Researcher: The target is a DUF4440 domain-containing protein from Gammaproteobacteria: MRDEALPRFANDAFYRAFRDRDQAAMARLWSLRQPLLCAHPGARPLYERAAVLESWANILGSPNCPRLEYRIERVLHCGELVLITCYEWSRAQPDGMLLATNGFMLEAGEYRMTIHQAGPVRALVLSGDTGGGERVH

The starting binder is a nanobody: EVQLVESGGGLVQTGDSLRLSCAASGSSFSFDITAWFRQAPGKQRELVARVFSDDLTKYADFAKVRFTISRDTAKQTVYLQMSSLRPEDTAVYYCAVAYKGTSYWGQGTQVTVSS

Predicted complex (target, then binder):
Amino acid sequence: MRDEALPRFANDAFYRAFRDRDQAAMARLWSLRQPLLCAHPGARPLYERAAVLESWANILGSPNCPRLEYRIERVLHCGELVLITCYEWSRAQPDGMLLATNGFMLEAGEYRMTIHQAGPVRALVLSGDTGGGERVH
Amino acid sequence: EVQLVESGGGLVQTGDSLRLSCAASGSSFSFDITAWFRQAPGKQRELVARVFSDDLTKYADFAKVRFTISRDTAKQTVYLQMSSLRPEDTAVYYCAVAYKGTSYWGQGTQVTVSS
């Protein structure tokens, strides 16, 4: 099945796990296969599942874990890999917008995350609709 | 595992209302995300509405005025109330949930709106 609904829904589940600080859900969202790519803002990339999950455990367990909102910018089909670009921001720091690239592959009937890379991008003025339904907080 | 069963679809006329139901089994607790999608003939499946466990909702632009997503957590059921139906709403409607990092999808229910 090649429709965009499945990977878009997996992308929503990723941001929900982030917002809920749900380490178990985050671990299940990430692919069981390697290599992976996880590059948090300003950090070196991680390629091994154990390191990726440890990085998320640290972020989600931190009192400084951001409460992100997000908006899908584009869905790209690169063969079996689906890339979803998302703007991410926090109401506490609206000028600190990030652009994330989230990659997903079909794995035993489920789209699993294989790529997350996020970094700073110049802030954009977003419509009120983006604040209404795509929050991660 | 979670199983989802949609019901309430059928043939209706332009201007009618219809309520879709999605009953979930295999879980007695709240889902992280509950959503309705639809797929019209020859088109990709698209979001209609979703609700997070904290009731934060999002609607597609075509649904914002005419459709309402709701939940009955005691019955483990999610609803889509559709009003002022139009021929372009003709589609298979799918229920979906996310639970603990896993997505589950129903088989879909057909809604056909005649002119």

Where does it sit?

Modeller: All structures and outcomes here are computed predictions, and none is a measurement. Numbering runs sequentially along each chain, without an antibody scheme.

The site is largely helical. Target F9 is surrounded by binder I33, A35, F37, A96, A98, S103 and W105. Binder R45, R50 and D54 form salt bridges with target D3, D12 and R16 respectively, while CDR3 reaches target R28 and E110.

Researcher: What does S53N do? Binder S53, in CDR2, only grazes target R16 and D20.

Modeller: It scores above the start and becomes the running best. N53 hydrogen-bonds to both of those target residues, probably because its longer amide spans a gap that serine cannot, offering an acceptor to arginine and a donor to aspartate.

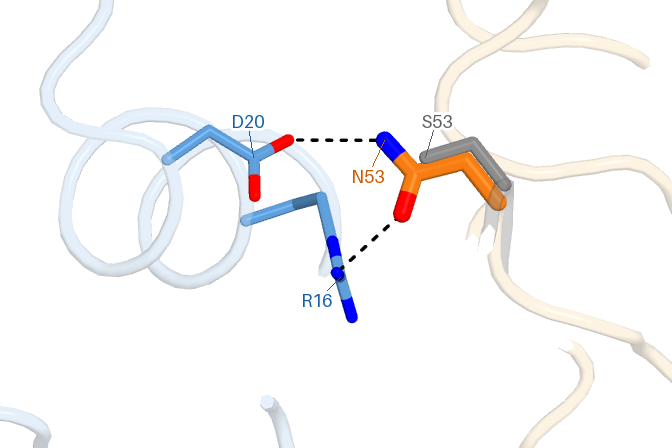
S53N beside target R16 and D20, with the old side chain gray, the new one orange and target residues blue. Only one of the repeated predictions is pictured each time, with dashes for its possible hydrogen bonds; the text follows the consensus of the predictions, so the two can differ.

Researcher: What about D32G, F52S, D54G and S103N together? Binder D32 lies near the like charges of target D20 and D22, F52 rests on target R16 and R135, D54 pairs with target R16, and S103 touches target F9.

Modeller: The variant scores far below the running best and has no reliable placement. Stripping both an aromatic ring and a salt bridge from target R16 may be costly, but the mutations cannot be separated.

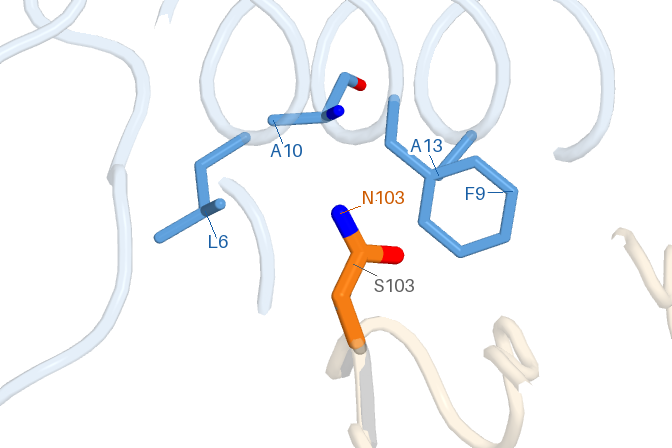
S103N, overlaid on the earlier design's pose, with target L6, F9, A10 and A13.

Researcher: Binder A96, in CDR3, lies against target F9. How does A96L fare?

Modeller: Far below the running best, without a dependable pose. Alanine likely fills a tight space beside the ring, where leucine's extra bulk will not fit.

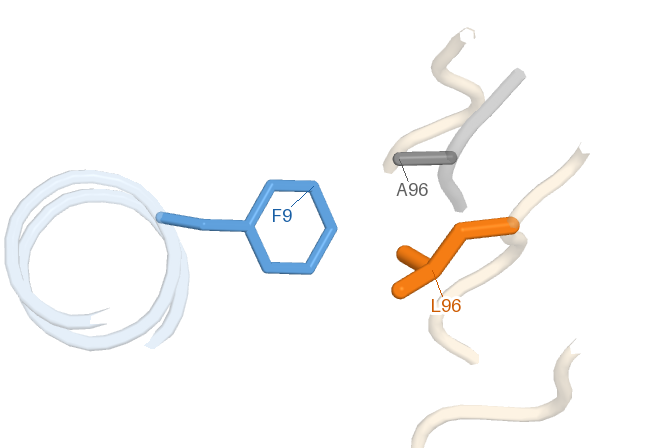
A96L beside target F9.

Researcher: And K100T? This CDR3 lysine hydrogen-bonds through its backbone to target R28.

Modeller: That scores far below too, and the binder's position becomes uncertain. Threonine could make the same backbone bond, so that contact does not explain the drop. Its branching may alter the loop, or the lost charge may matter near target D22.

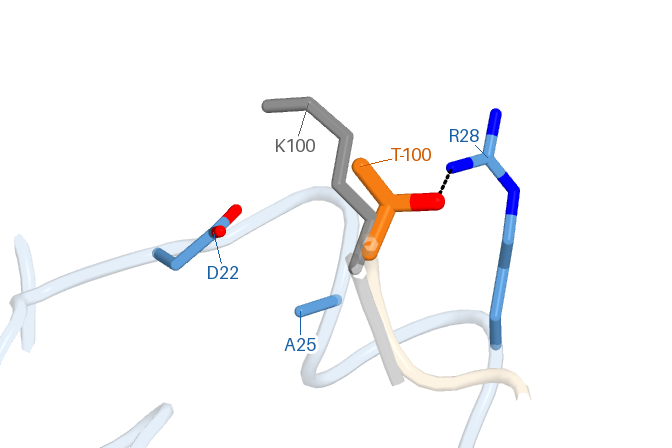
K100T with target D22, A25 and R28.

Researcher: Take A35P with G101A. Binder A35, in CDR1, touches target F9, while G101, in CDR3, skims target A25, R28, L29 and R112.

Modeller: The pair scores far below the running best. P35 still meets target F9, and A101 contacts target R28 and L29, with a backbone hydrogen bond to R112. However, the binder shifts, and its R45 and W105 leave target A5. Proline may distort the strand beneath the interface, though its effect is not isolated.

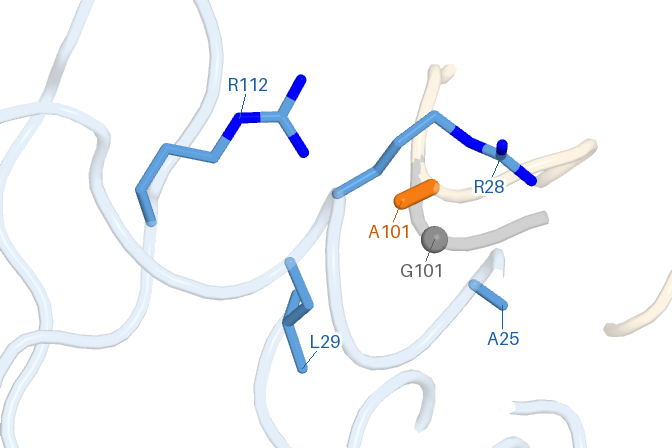
G101A with target A25, R28, L29 and R112.

Researcher: What of A98Y with T102R, both in CDR3? A98 touches target F9, and T102 brushes target R28, E110 and R112.

Modeller: They score about level with the running best, so neither is kept. Y98 reaches target F9 and A13, while R102 only grazes target E110. In a shifted pose, binder D32 escapes the nearby acids, but binder I33 loses target R16. Gains and losses may cancel.

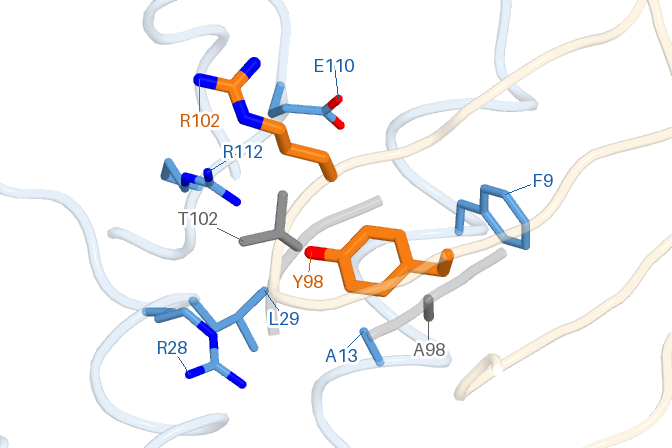
A98Y and T102R with target F9, A13, R28, L29, E110 and R112.

Researcher: Suppose G101D comes alone, replacing the glycine that skims target A25, R28, L29 and R112.

Modeller: It scores far below the running best, and no trustworthy pose emerges. Nearby arginines might seem to invite an acid, but a carboxylate could be badly placed against target L29 and the backbone carbonyl of A25.

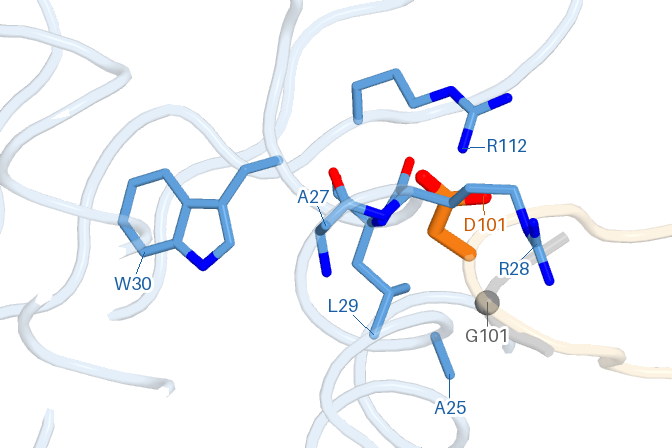
G101D, overlaid on the earlier design's pose, near target A25, R28, L29 and R112.

Researcher: How about K58S with T102R? Binder K58, in CDR2, rests against target E134, and T102 lightly touches target R28, E110 and R112.

Modeller: This variant scores above the running best, and both mutations carry forward. S58 has no lasting target contact. R102 forms a salt bridge with target E110 and lies against target R28 despite their like charges, while binder K100 loses its backbone bond to R28. The bridge is a plausible reason, but T102R brings no net gain alongside A98Y, and K58S may contribute.

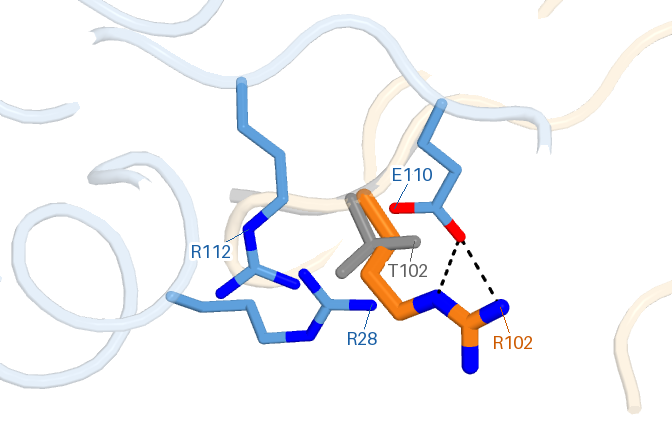
T102R with target R28, E110 and R112.

Researcher: Consider I33V, L56F, S58I and S103T. Binder I33 contacts target F9, D12 and R16, L56 grazes target R19, S58 has no steady partner, and S103 touches target F9.

Modeller: Together they score far below the running best, with no settled placement. Valine may leave a gap at the center, or threonine may crowd target F9, but the larger hydrophobic residues in CDR2 could also be responsible.

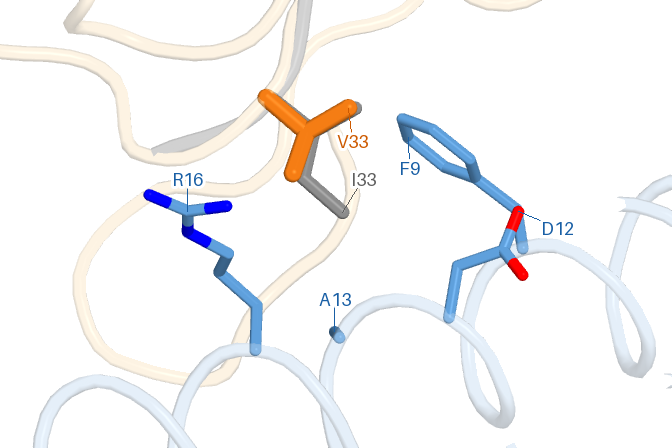
I33V, overlaid on the earlier design's pose, with target F9, D12, A13 and R16.

Researcher: What happens with D32S, L56V, A98I and G101S? Binder D32 sits near target D20 and D22, L56 grazes target R19, A98 meets target F9, and G101 skims target A25, R28 and L29.

Modeller: The set scores above the running best and replaces it. S32 just brushes target R16, V56 has no regular contact, and I98 covers target F9 and A13. S101 nestles against target R28 and L29, hydrogen-bonds to the backbone of target A25, and bonds through its own backbone to target R112.

Elsewhere, binder S103 gains hydrogen bonds to target E110, R102 moves from target R28 toward R112, and W105 loses target A5. Less repulsion at position 32, fuller packing and new hydrogen bonds could all help, and no mutation earns the credit alone.

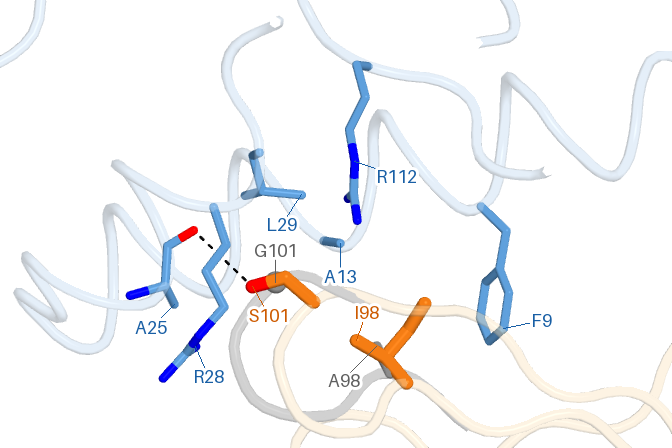
G101S and A98I with target F9, A13, A25, R28, L29 and R112.

Researcher: And D54G with S103V? Binder D54 bridges to target R16, while S103 touches target F9 and hydrogen-bonds to target E110.

Modeller: That scores far below the running best, leaving the pose unresolved. Glycine removes the charge and valine the hydroxyl, so either lost polar interaction could account for it.

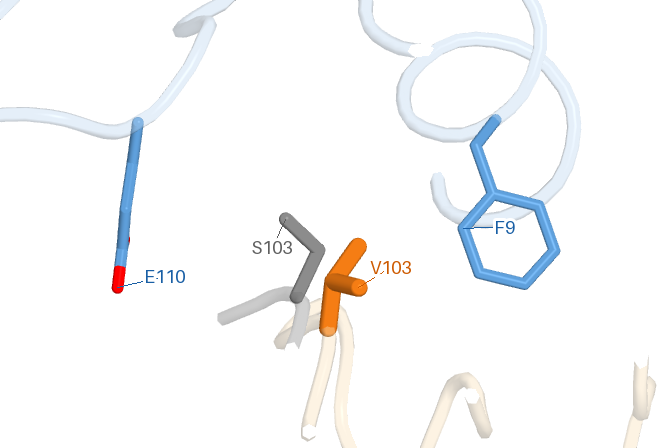
S103V with target F9 and E110.

Researcher: What about S32N, T57E, S58K and I98L? Binder S32 brushes target R16, T57 has no steady contact, S58 grazes target E134, and I98 covers target F9 and A13.

Modeller: The combination scores far below the running best. N32 and E57 find no lasting partner, K58 skims target E69 and Y70, and L98 retains target F9 and A13. The binder shifts, pulling its A35 and W105 off F9 and breaking the bond from its Q44 to target E4. Leucine's different shape may disturb the packing, though the other mutations could too.

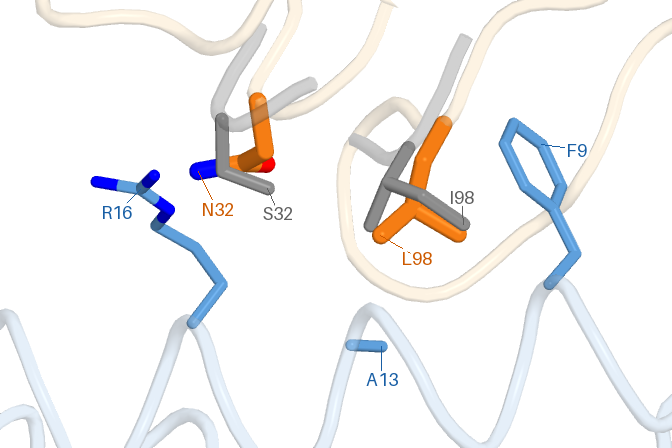
I98L and S32N with target F9, A13 and R16.

Researcher: Take S101G with R102L. Binder S101 bonds to target A25 and R112 and contacts R28 and L29. Binder R102 rests on target E110, near the like charge of R112.

Modeller: They score about even with the running best, which stays. G101 makes only glancing contacts, while L102 lies along target R28 and R112. Binder Y99 and Y104 gain hydrogen bonds to target R28, and S103 loses its backbone bond to target E110. The loop seems to trade one set of contacts for a comparable one.

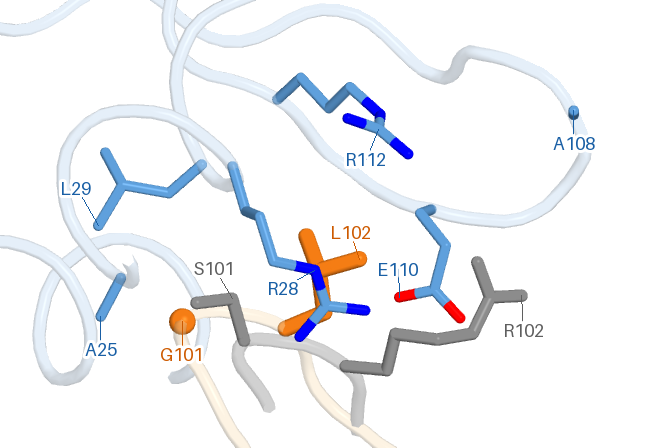
S101G and R102L with target A25, R28, L29, E110 and R112.

Researcher: How do F52W, N53V, R102K and S103T fare? Binder F52 lies on target R16, N53 bonds to target R16 and D20, R102 contacts target E110, and S103 engages target F9 and E110.

Modeller: They score far below the running best, and the binder cannot be placed with confidence. Valine cannot make the side-chain hydrogen bonds that accompany the gain from S53N, which makes it a suspect. Added bulk at positions 52 or 103 may also hurt.

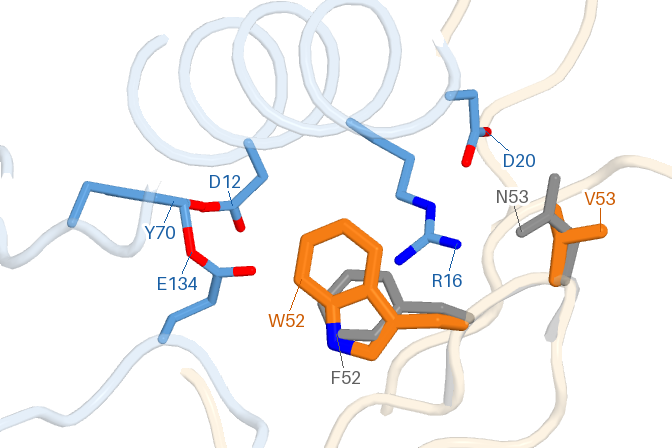
F52W and N53V, overlaid on the earlier design's pose, near target D12, R16 and D20.

Researcher: What does A96F do, where the binder's alanine touches target F9?

Modeller: It scores far below the running best, with no credible pose. As with leucine, space is the likely limit, however attractive stacking aromatic rings might seem.

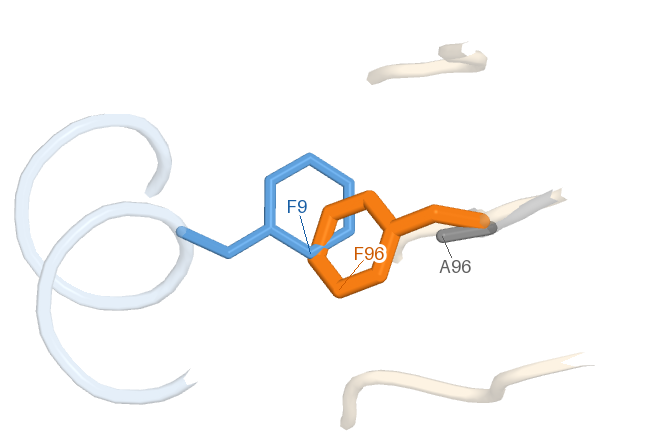
A96F, overlaid on the earlier design's pose, with target F9.

Researcher: And V97I? This CDR3 valine hardly reaches target F9.

Modeller: It scores about the same as the running best and is not kept. I97 also only grazes the ring, probably because this side chain points away from the interface.

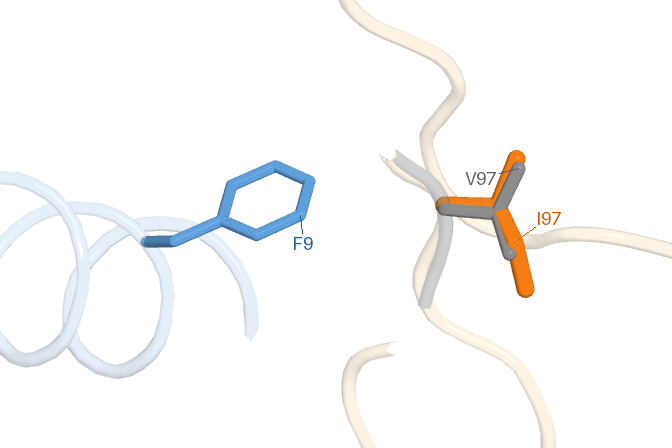
V97I near target F9.

Researcher: Which design is best overall?

Modeller: The one carrying D32S, S53N, L56V, K58S, A98I, G101S and T102R. It scores far above the start and has a confidently predicted interface: EVQLVESGGGLVQTGDSLRLSCAASGSSFSFSITAWFRQAPGKQRELVARVFNDDVTSYADFAKVRFTISRDTAKQTVYLQMSSLRPEDTAVYYCAVIYKSRSYWGQGTQVTVSS

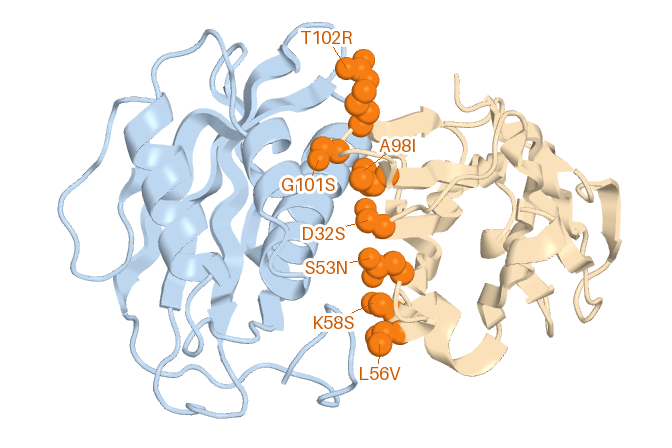
The whole final complex, with the target pale blue, the binder pale orange and side chains that differ from the start as orange spheres.

Researcher: What does this target want from a binder?

Modeller: The predictions favor a snug, mostly hydrophobic cradle for target F9, built from binder I33, A35, F37, A96, I98, S103 and W105. Around it, they favor complementary polar groups: binder R45 and R50 for target D3 and D12, N53 for target R16 and D20, and the acidic D54 with the aromatic F52 for target R16. Of the gains, only asparagine at 53 is isolated.

Binder positions 101 and 102 allow some choice, with serine and arginine scoring about level with glycine and leucine. A neutral residue at 32 may suit the nearby target acids. Serine at 103 looks worth keeping, although its replacements all come with other mutations. The clearest things the predictions disfavor are bulk at binder position 96, threonine at 100 and aspartate at 101.